Side chains at the interface of a minibinder and a subtilisin inhibitor-like protein

The surface this binder covers is mostly loop: a stretch bearing methionine, isoleucine and histidine side by side, with a small helical patch nearby. It belongs to the target, a subtilisin inhibitor-like protein from Pseudonocardiaceae.

Target sequence: MPMFAATSLAACAAAALCTGPAVTPESSILLSLTDSRGETRSVQLMCDPTLGNHPQADSACSALEQVDGDFTRLPVKDQTCTMIHSPVRASAQGHWRGSPVEFTTEYPNRCLADAHSNSVFAF

Starting design, a helical minibinder of 84 residues: NEVEEYKKKFGKSFFDSREDYIEFNDEFFKEYGEEKQEKFFEEYHKENGLDEEDEDYEEAEMIVAFMKAEEFLKKFKERKKAEQ

Predicted starting complex, target first:
């Protein structure tokens, strides 16, 4: 019976029963936005390979790759925004190519969170 | 419409540098935070007879914020010119 399960199946539903190899991204970062009402949105961004539930995961990984995971150096998009102050607190926690990442900042509104992070905080 | 015309004035490309664009936004929102913005929103709504049921209530807040930002931008650019 040459019945081999694929050796890289990440389809196991129960973590306690899956001991096989899984794809391990070089980088994995939990990104969060908390609005002034205290409501938090979070996405997991994984890079190399691109995985997770960030709505623009490939673009976000590319932006971070350009700056070697340094959130303070993310390029700014030329995006037009309202001037209404509706602050959001942004955080990133995890690792980038094995190095720990802990970043937090506050943006004046969600539009500027998007523009000033090159869409890394656009979710 | 009027909101879209205002937005163009505050994009990154309207500034001489990325640093000026970031500095302007940091300074503007430090001066005009939520509490101050709520005050001039209330004043504008009263002056224009707008209440929460009017279609333009929220658009008026965007317009007022842009008007304040335009005044602030003028002073910001004058200061930057003097620093050159």
């Amino acid at each position: 019976m040459p019945m081999f399960a694929a050796t890289s199946l990440a389809a196991c539903a129960a973590a306690a029963l899956c001991t096989g190899p899984a794809v391990t991204p070089e980088s994995s970062i939990l990104l969060s936005l908390t609005d002034s009402r205290g409501e938090t949105r979070s996405v997991q961004l994984m890079c190399d390979p691109t995985l997770g539930n960030h709505p623009q995961a490939d673009s976000a990984c590319s932006a971070l790759e350009q700056v070697d995971g340094d959130f303070t150096r993310l390029p700014v998009k030329d995006q037009t925004c309202t001037m209404i102050h509706s602050p959001v607190r942004a955080s990133a926690q995890g690792h980038w190519r094995g190095s720990p990442v802990e970043f937090t900042t506050e943006y004046p509104n969600r539009c500027l969170a998007d523009a000033h992070s090159n869409s890394v905080f656009a979710f | 419409n009027e909101v879209e015309e205002y937005k163009k004035k505050f994009g990154k490309s309207f500034f001489d540098s990325r640093e000026d664009y970031i500095e302007f936004n940091d300074e503007f929102f430090k001066e005009y935070g939520e509490e101050k913005q709520e005050k001039f929103f209330e004043e504008y709504h009263k002056e224009n007879g707008l209440d929460e049921e009017d279609e333009d209530y929220e658009e008026a807040e965007m317009i007022v914020a842009f008007m304040k930002a335009e005044e602030f931008l003028k002073k910001f650019k004058e200061r930057k010119k003097a620093e050159q």

Nothing here is measured; all structures and effects on binding are computed. Each trial makes replacements in the parent, meaning the best binder so far, and they carry forward only if the variant improves on it.

Trial 1 makes p.Tyr21Met and p.Phe29Tyr in helix 2. Tyr21 touches target Val76 and hydrogen-bonds to target His116, while Phe29 nestles among target Met83, His85, Pro108 and Leu112. Set against the parent, the variant is predicted to be a far weaker binder. It has no reliable placement on the target. The lost hydrogen bond, or a hydroxyl in largely nonpolar surroundings, could be responsible.

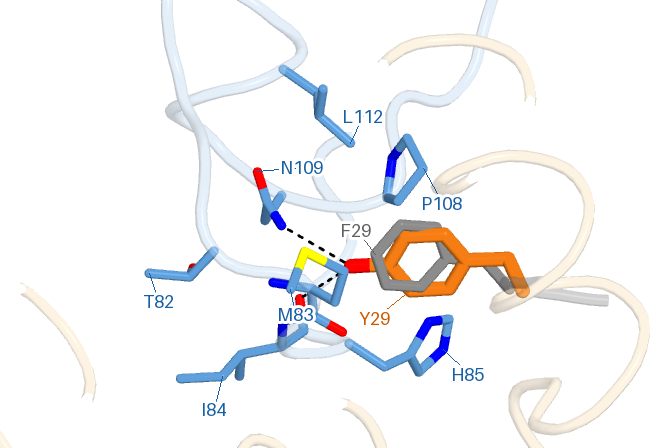
Binder p.Phe29Tyr near target Met83, His85, Pro108 and Leu112, with the old side chain gray, the new one orange and target residues blue. Each close-up shows one of several predicted models, with close polar atoms joined by dashes; a bond that most other predictions lack is treated as absent in the text.

Trial 2 pairs p.Ser13Lys with p.Phe41Ile. Loop residue Ser13 hydrogen-bonds to target Asp78, and Phe41 in helix 3 grazes target Ile84. Once both are made, the binder is expected to grip far more loosely. Its position becomes uncertain. Lysine complements aspartate in charge, but may be too long to reproduce serine's bond.

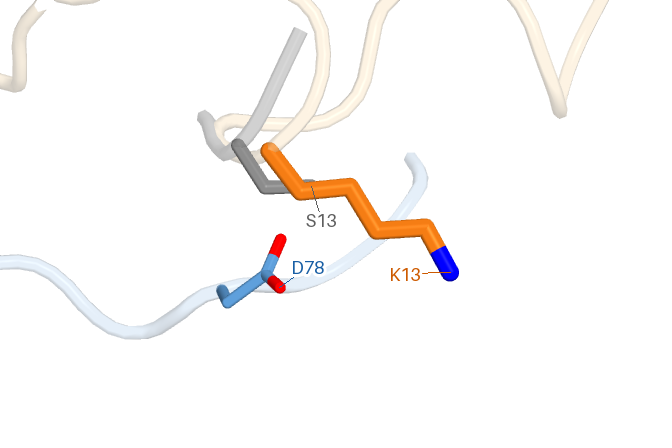
Binder p.Ser13Lys near target Asp78.

Trial 3 makes p.Phe66Arg in helix 4, where the ring rests on target Thr82 and Met83. The variant shows sharply reduced predicted binding. No dependable arrangement emerges, probably because charged arginine is a poor cover for methionine.

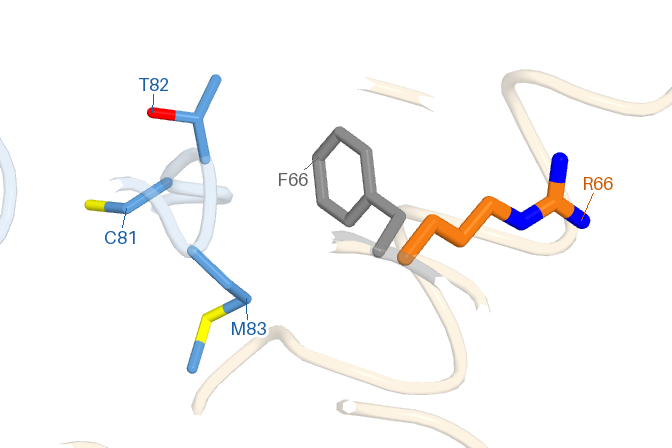
Binder p.Phe66Arg near target Cys81, Thr82 and Met83.

Trial 4 combines p.Phe40Tyr and p.Met62Glu. Phe40 in helix 3 has no lasting target contact, while Met62 in helix 4 lies against target Thr82 and Ile84. The predicted effect on binding is favorable, and this variant becomes the parent. Glu62 hydrogen-bonds to target Thr82 and still touches Ile84, whereas Tyr40 stays unengaged. Binder Ile22 and Asn25 gain contacts, and Lys12 loses a bond to target Val76. Glutamate's new bond is a plausible cause, though the pair shares the credit.

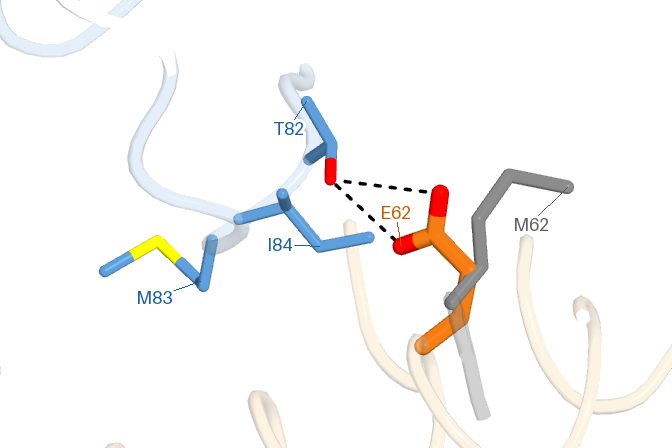
Binder p.Met62Glu near target Thr82, Met83 and Ile84.

Trial 5 makes p.Glu4Asp, away from the interface in helix 1, and p.Phe29Ile, at the ring contacting target Met83, Ile84, His85, Pro108 and Leu112. Compared with the parent, the predicted outcome is a large loss. The binder cannot be placed with confidence. Branched isoleucine probably cannot span the surface that the ring covers.

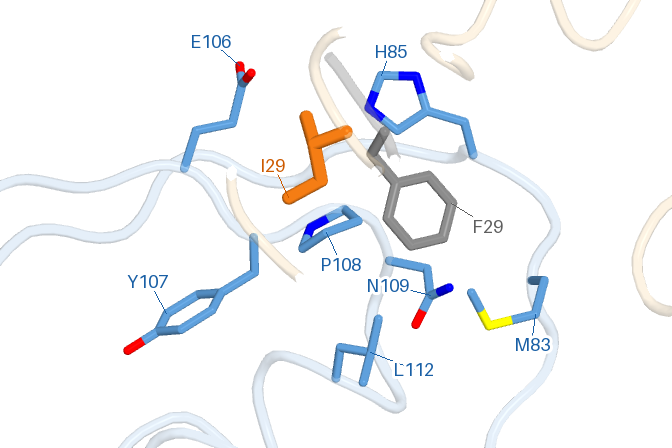
Binder p.Phe29Ile, laid onto the parent's pose, near target Met83, His85, Pro108 and Leu112.

Trial 6 joins p.Glu34Ile and p.Ala65Thr. Glu34 in helix 3 touches target His85 and bonds to it through its own backbone, while Ala65 in helix 4 meets target Met83 and Ile84. Here the pair greatly lowers predicted binding. Both positions keep their neighbors, but the hydrogen bond disappears. These side chains branch close to the backbone, which may strain the helices or crowd the interface.

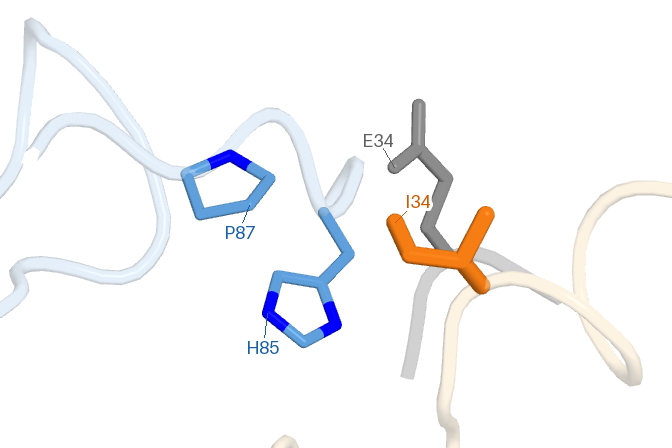
Binder p.Glu34Ile near target His85 and Pro87.

Trial 7 makes p.Phe28Tyr and p.Gln37Phe. Phe28 in helix 2 touches target Met83, and Gln37 in helix 3 hydrogen-bonds to the target backbone at Met83 and His85. The variant is modelled as a weaker binder than the parent. Tyr28 gains a bond to the backbone of target Met83, but Phe37 only brushes the loop, and binder Glu34 loses its bond. The added hydroxyl apparently cannot make up for glutamine's amide.

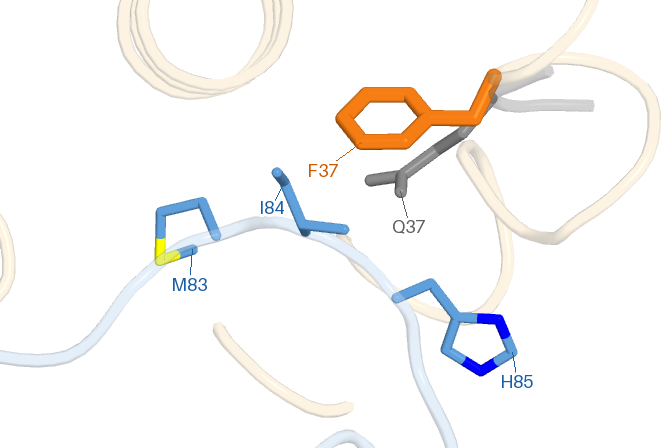
Binder p.Gln37Phe near target Met83, Ile84 and His85.

Trial 8 couples p.Asn25Asp with p.Phe29Tyr. Asn25 in helix 2 touches target Leu112 and His116, and Phe29 bridges the target's loop and Leu112. With these made, the binder is expected to grip more loosely. Asp25 disengages, and Tyr29 bonds to the backbone of target Met83 as binder Gln37 loses that bond. Neither new residue reaches target Leu112, suggesting that added polarity suits this patch poorly.

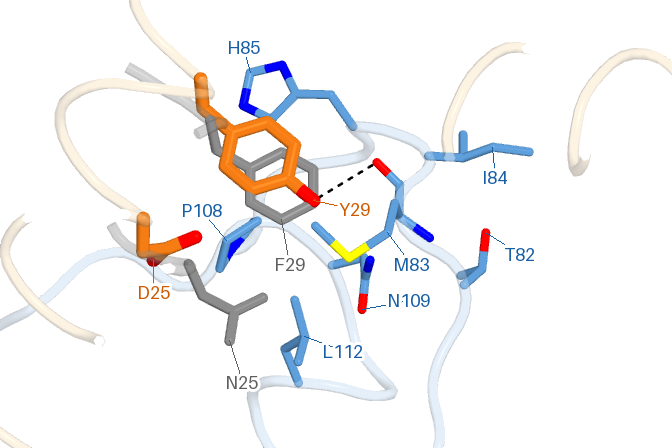
Binder p.Phe29Tyr and p.Asn25Asp near target Met83, His85, Pro108 and Leu112.

Trial 9 makes p.Lys8Ala and p.Ala69Tyr. Lys8 in helix 1 skims target Thr80, and Ala69 in helix 4 touches target Met83. The variant shows reduced binding in the prediction. Tyr69 keeps that contact, but binder Lys7, Phe10 and Ile22 each lose one, so the larger ring may push its neighbors away.

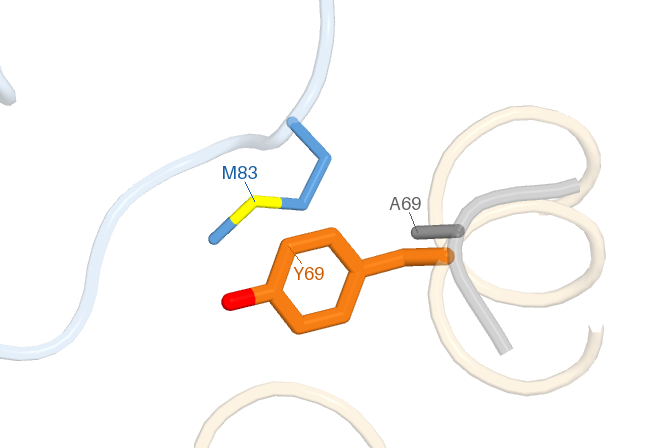
Binder p.Ala69Tyr near target Met83.

Trial 10 combines p.Asn25Lys, at the contact with target Leu112 and His116, and p.Gln37Leu, at the amide holding the target backbone. The computed effect on binding is severely detrimental. No trustworthy pose results. Leucine's side chain cannot hydrogen-bond, a likely cost, although the added charge may also contribute.

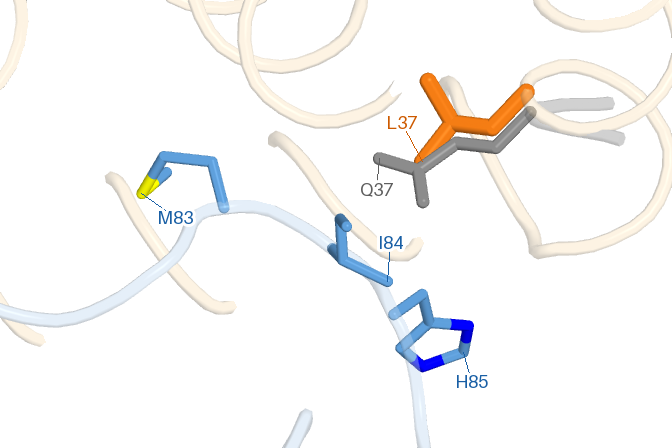
Binder p.Gln37Leu, laid onto the parent's pose, near target Met83, Ile84 and His85.

Trial 11 makes p.Glu61Tyr and p.Glu62Met in helix 4. Glu61 hardly reaches target Ile84, while Glu62 bonds to target Thr82. Relative to the parent, the predicted outcome is a heavy loss. The binder's placement is unresolved. This fits a useful role for Glu62, but Tyr61 could be harmful too.

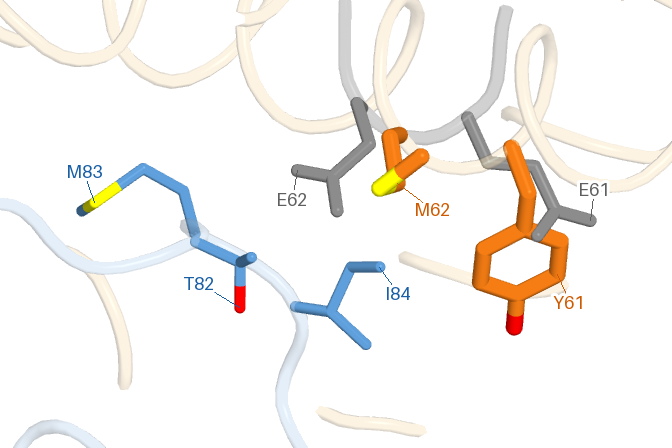
Binder p.Glu62Met and p.Glu61Tyr near target Thr82, Met83 and Ile84.

Trial 12 makes p.Ser13Tyr at the serine bonded to target Asp78. Here the replacement steeply lowers modelled binding. Tyr13 finds no stable contact, suggesting that a hydroxyl helps only when held close to the binder's loop.

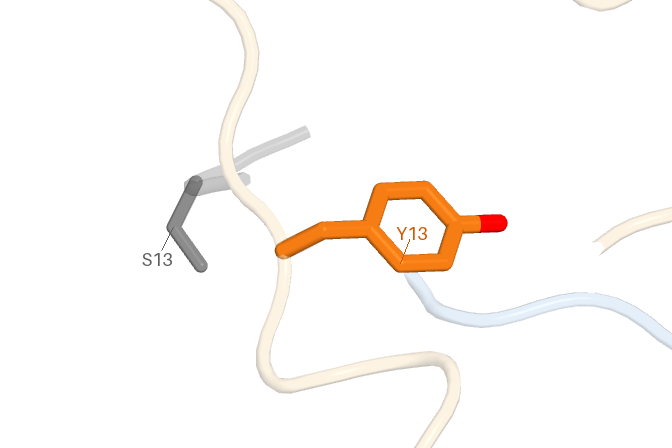
Binder p.Ser13Tyr, with the parent laid onto the new pose and no target residue near enough to draw.

Trial 13 pairs p.Lys12Leu with p.Asn25Leu. Loop residue Lys12 touches target Val76 and Asp78, and Asn25 meets target Leu112 and His116. The variant is predicted to be a stronger binder and becomes the parent. Leu12 retains a backbone bond to target Asp78, and Leu25 now contacts target Met83. Binder Glu34 reaches target Pro87, while contacts with target Leu74 and Val76 fall away. Better burial of the methionine may explain the gain, but neither replacement is tested alone.

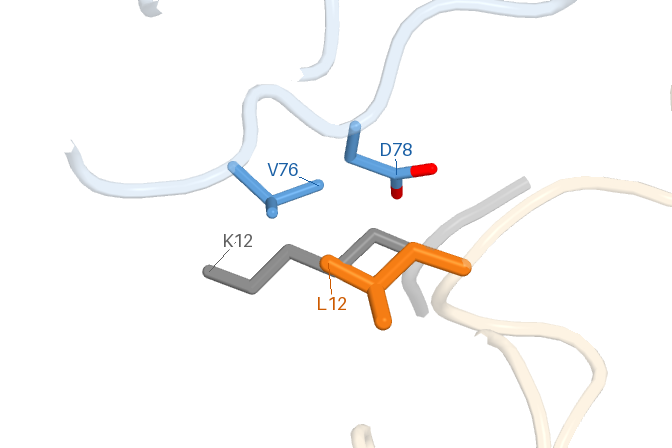
Binder p.Lys12Leu near target Val76 and Asp78.

Trial 14 makes p.Glu34Pro, where glutamate touches target His85 and Pro87 and its backbone bonds to the histidine. Once it is made, the binder is expected to grip more tightly, and the variant becomes the parent. Pro34 keeps both contacts without that bond. Meanwhile, the backbone of binder Phe29 bonds to target His85, and binder Gln37 bonds to the backbone of target Met83. Proline may steady the start of helix 3 and so align its neighbors.

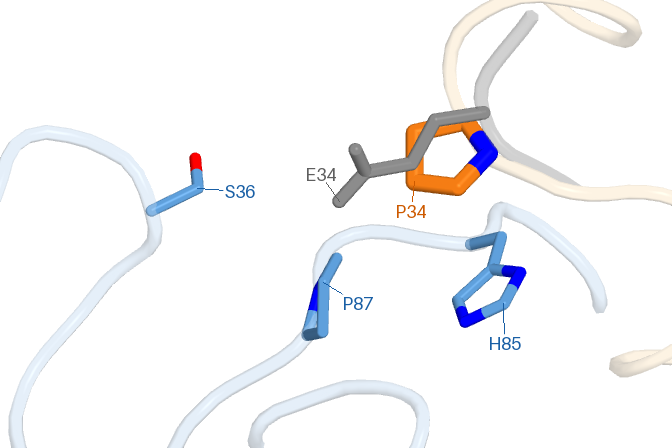
Binder p.Glu34Pro near target His85 and Pro87.

Trial 15 combines p.Glu62His, at the bond to target Thr82, with p.Ala65Leu, against target Met83 and Ile84. The variant shows greatly reduced computed binding. Both positions keep their contacts, which leaves the size of the drop unexplained. Binder Phe24 and Phe66 each lose a contact, perhaps through crowding.

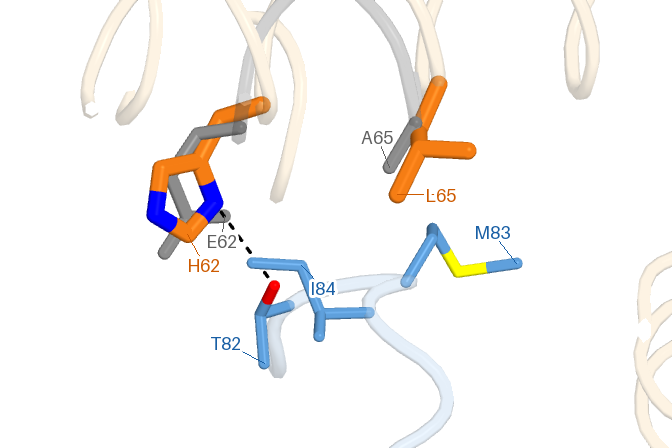
Binder p.Ala65Leu and p.Glu62His near target Thr82, Met83 and Ile84.

Trial 16 makes p.Lys7Arg in helix 1, where lysine lies along target Thr80 and Cys81. The predicted effect is neutral, so the parent stays. Arginine preserves both contacts, and either long, positive side chain seems to serve.

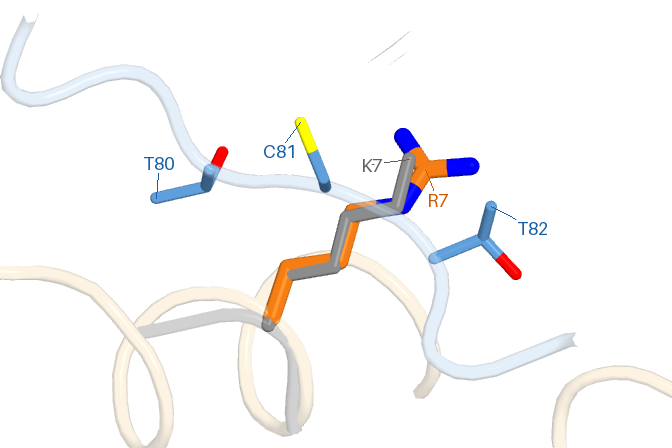
Binder p.Lys7Arg near target Thr80, Cys81 and Thr82.

Trial 17 makes p.Leu25Tyr, where leucine touches target Met83. Against the parent, the predicted outcome is a wash, and leucine stays. Tyr25 additionally reaches target Leu112 and His116, but binder Phe10 leaves target Met83, so the changes may cancel.

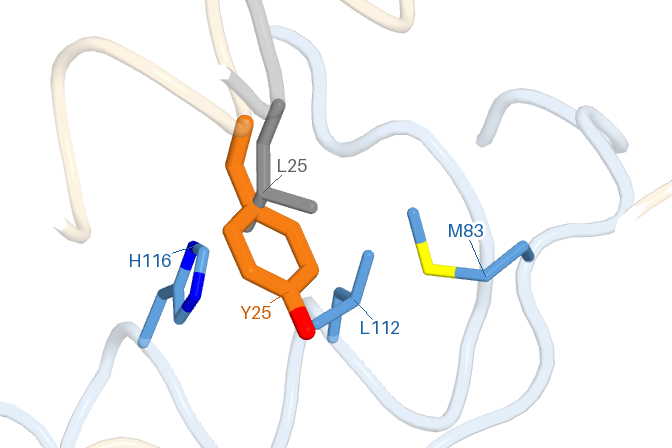
Binder p.Leu25Tyr near target Met83, Leu112 and His116.

The best design overall comes from trial 14 and carries p.Lys12Leu, p.Asn25Leu, p.Glu34Pro, p.Phe40Tyr and p.Met62Glu. Its interface is confidently modelled, and its predicted binding is far better than that of the starting design.

Final sequence: NEVEEYKKKFGLSFFDSREDYIEFLDEFFKEYGPEKQEKYFEEYHKENGLDEEDEDYEEAEEIVAFMKAEEFLKKFKERKKAEQ

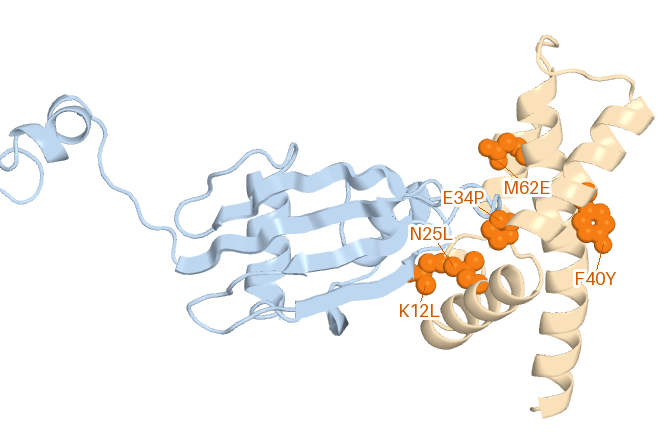
The whole final complex, with the target pale blue, the binder pale orange and side chains that differ from the start as orange spheres.

The predictions favor a nonpolar enclosure for target Met83, built from binder phenylalanines 10, 24, 28, 29 and 66, leucine or tyrosine at 25, and small alanines at 65 and 69. Around it they favor well-placed hydrogen bonds: Ser13 to target Asp78, Tyr21 to target His116, Gln37 to the target backbone and Glu62 to target Thr82. Proline suits binder position 34, and either lysine or arginine suits position 7. They argue against arginine at 66 and a bulky residue at 13. Less certainly, because those replacements come in pairs, they also discourage altering Phe29, removing the amide at 37 or enlarging either alanine.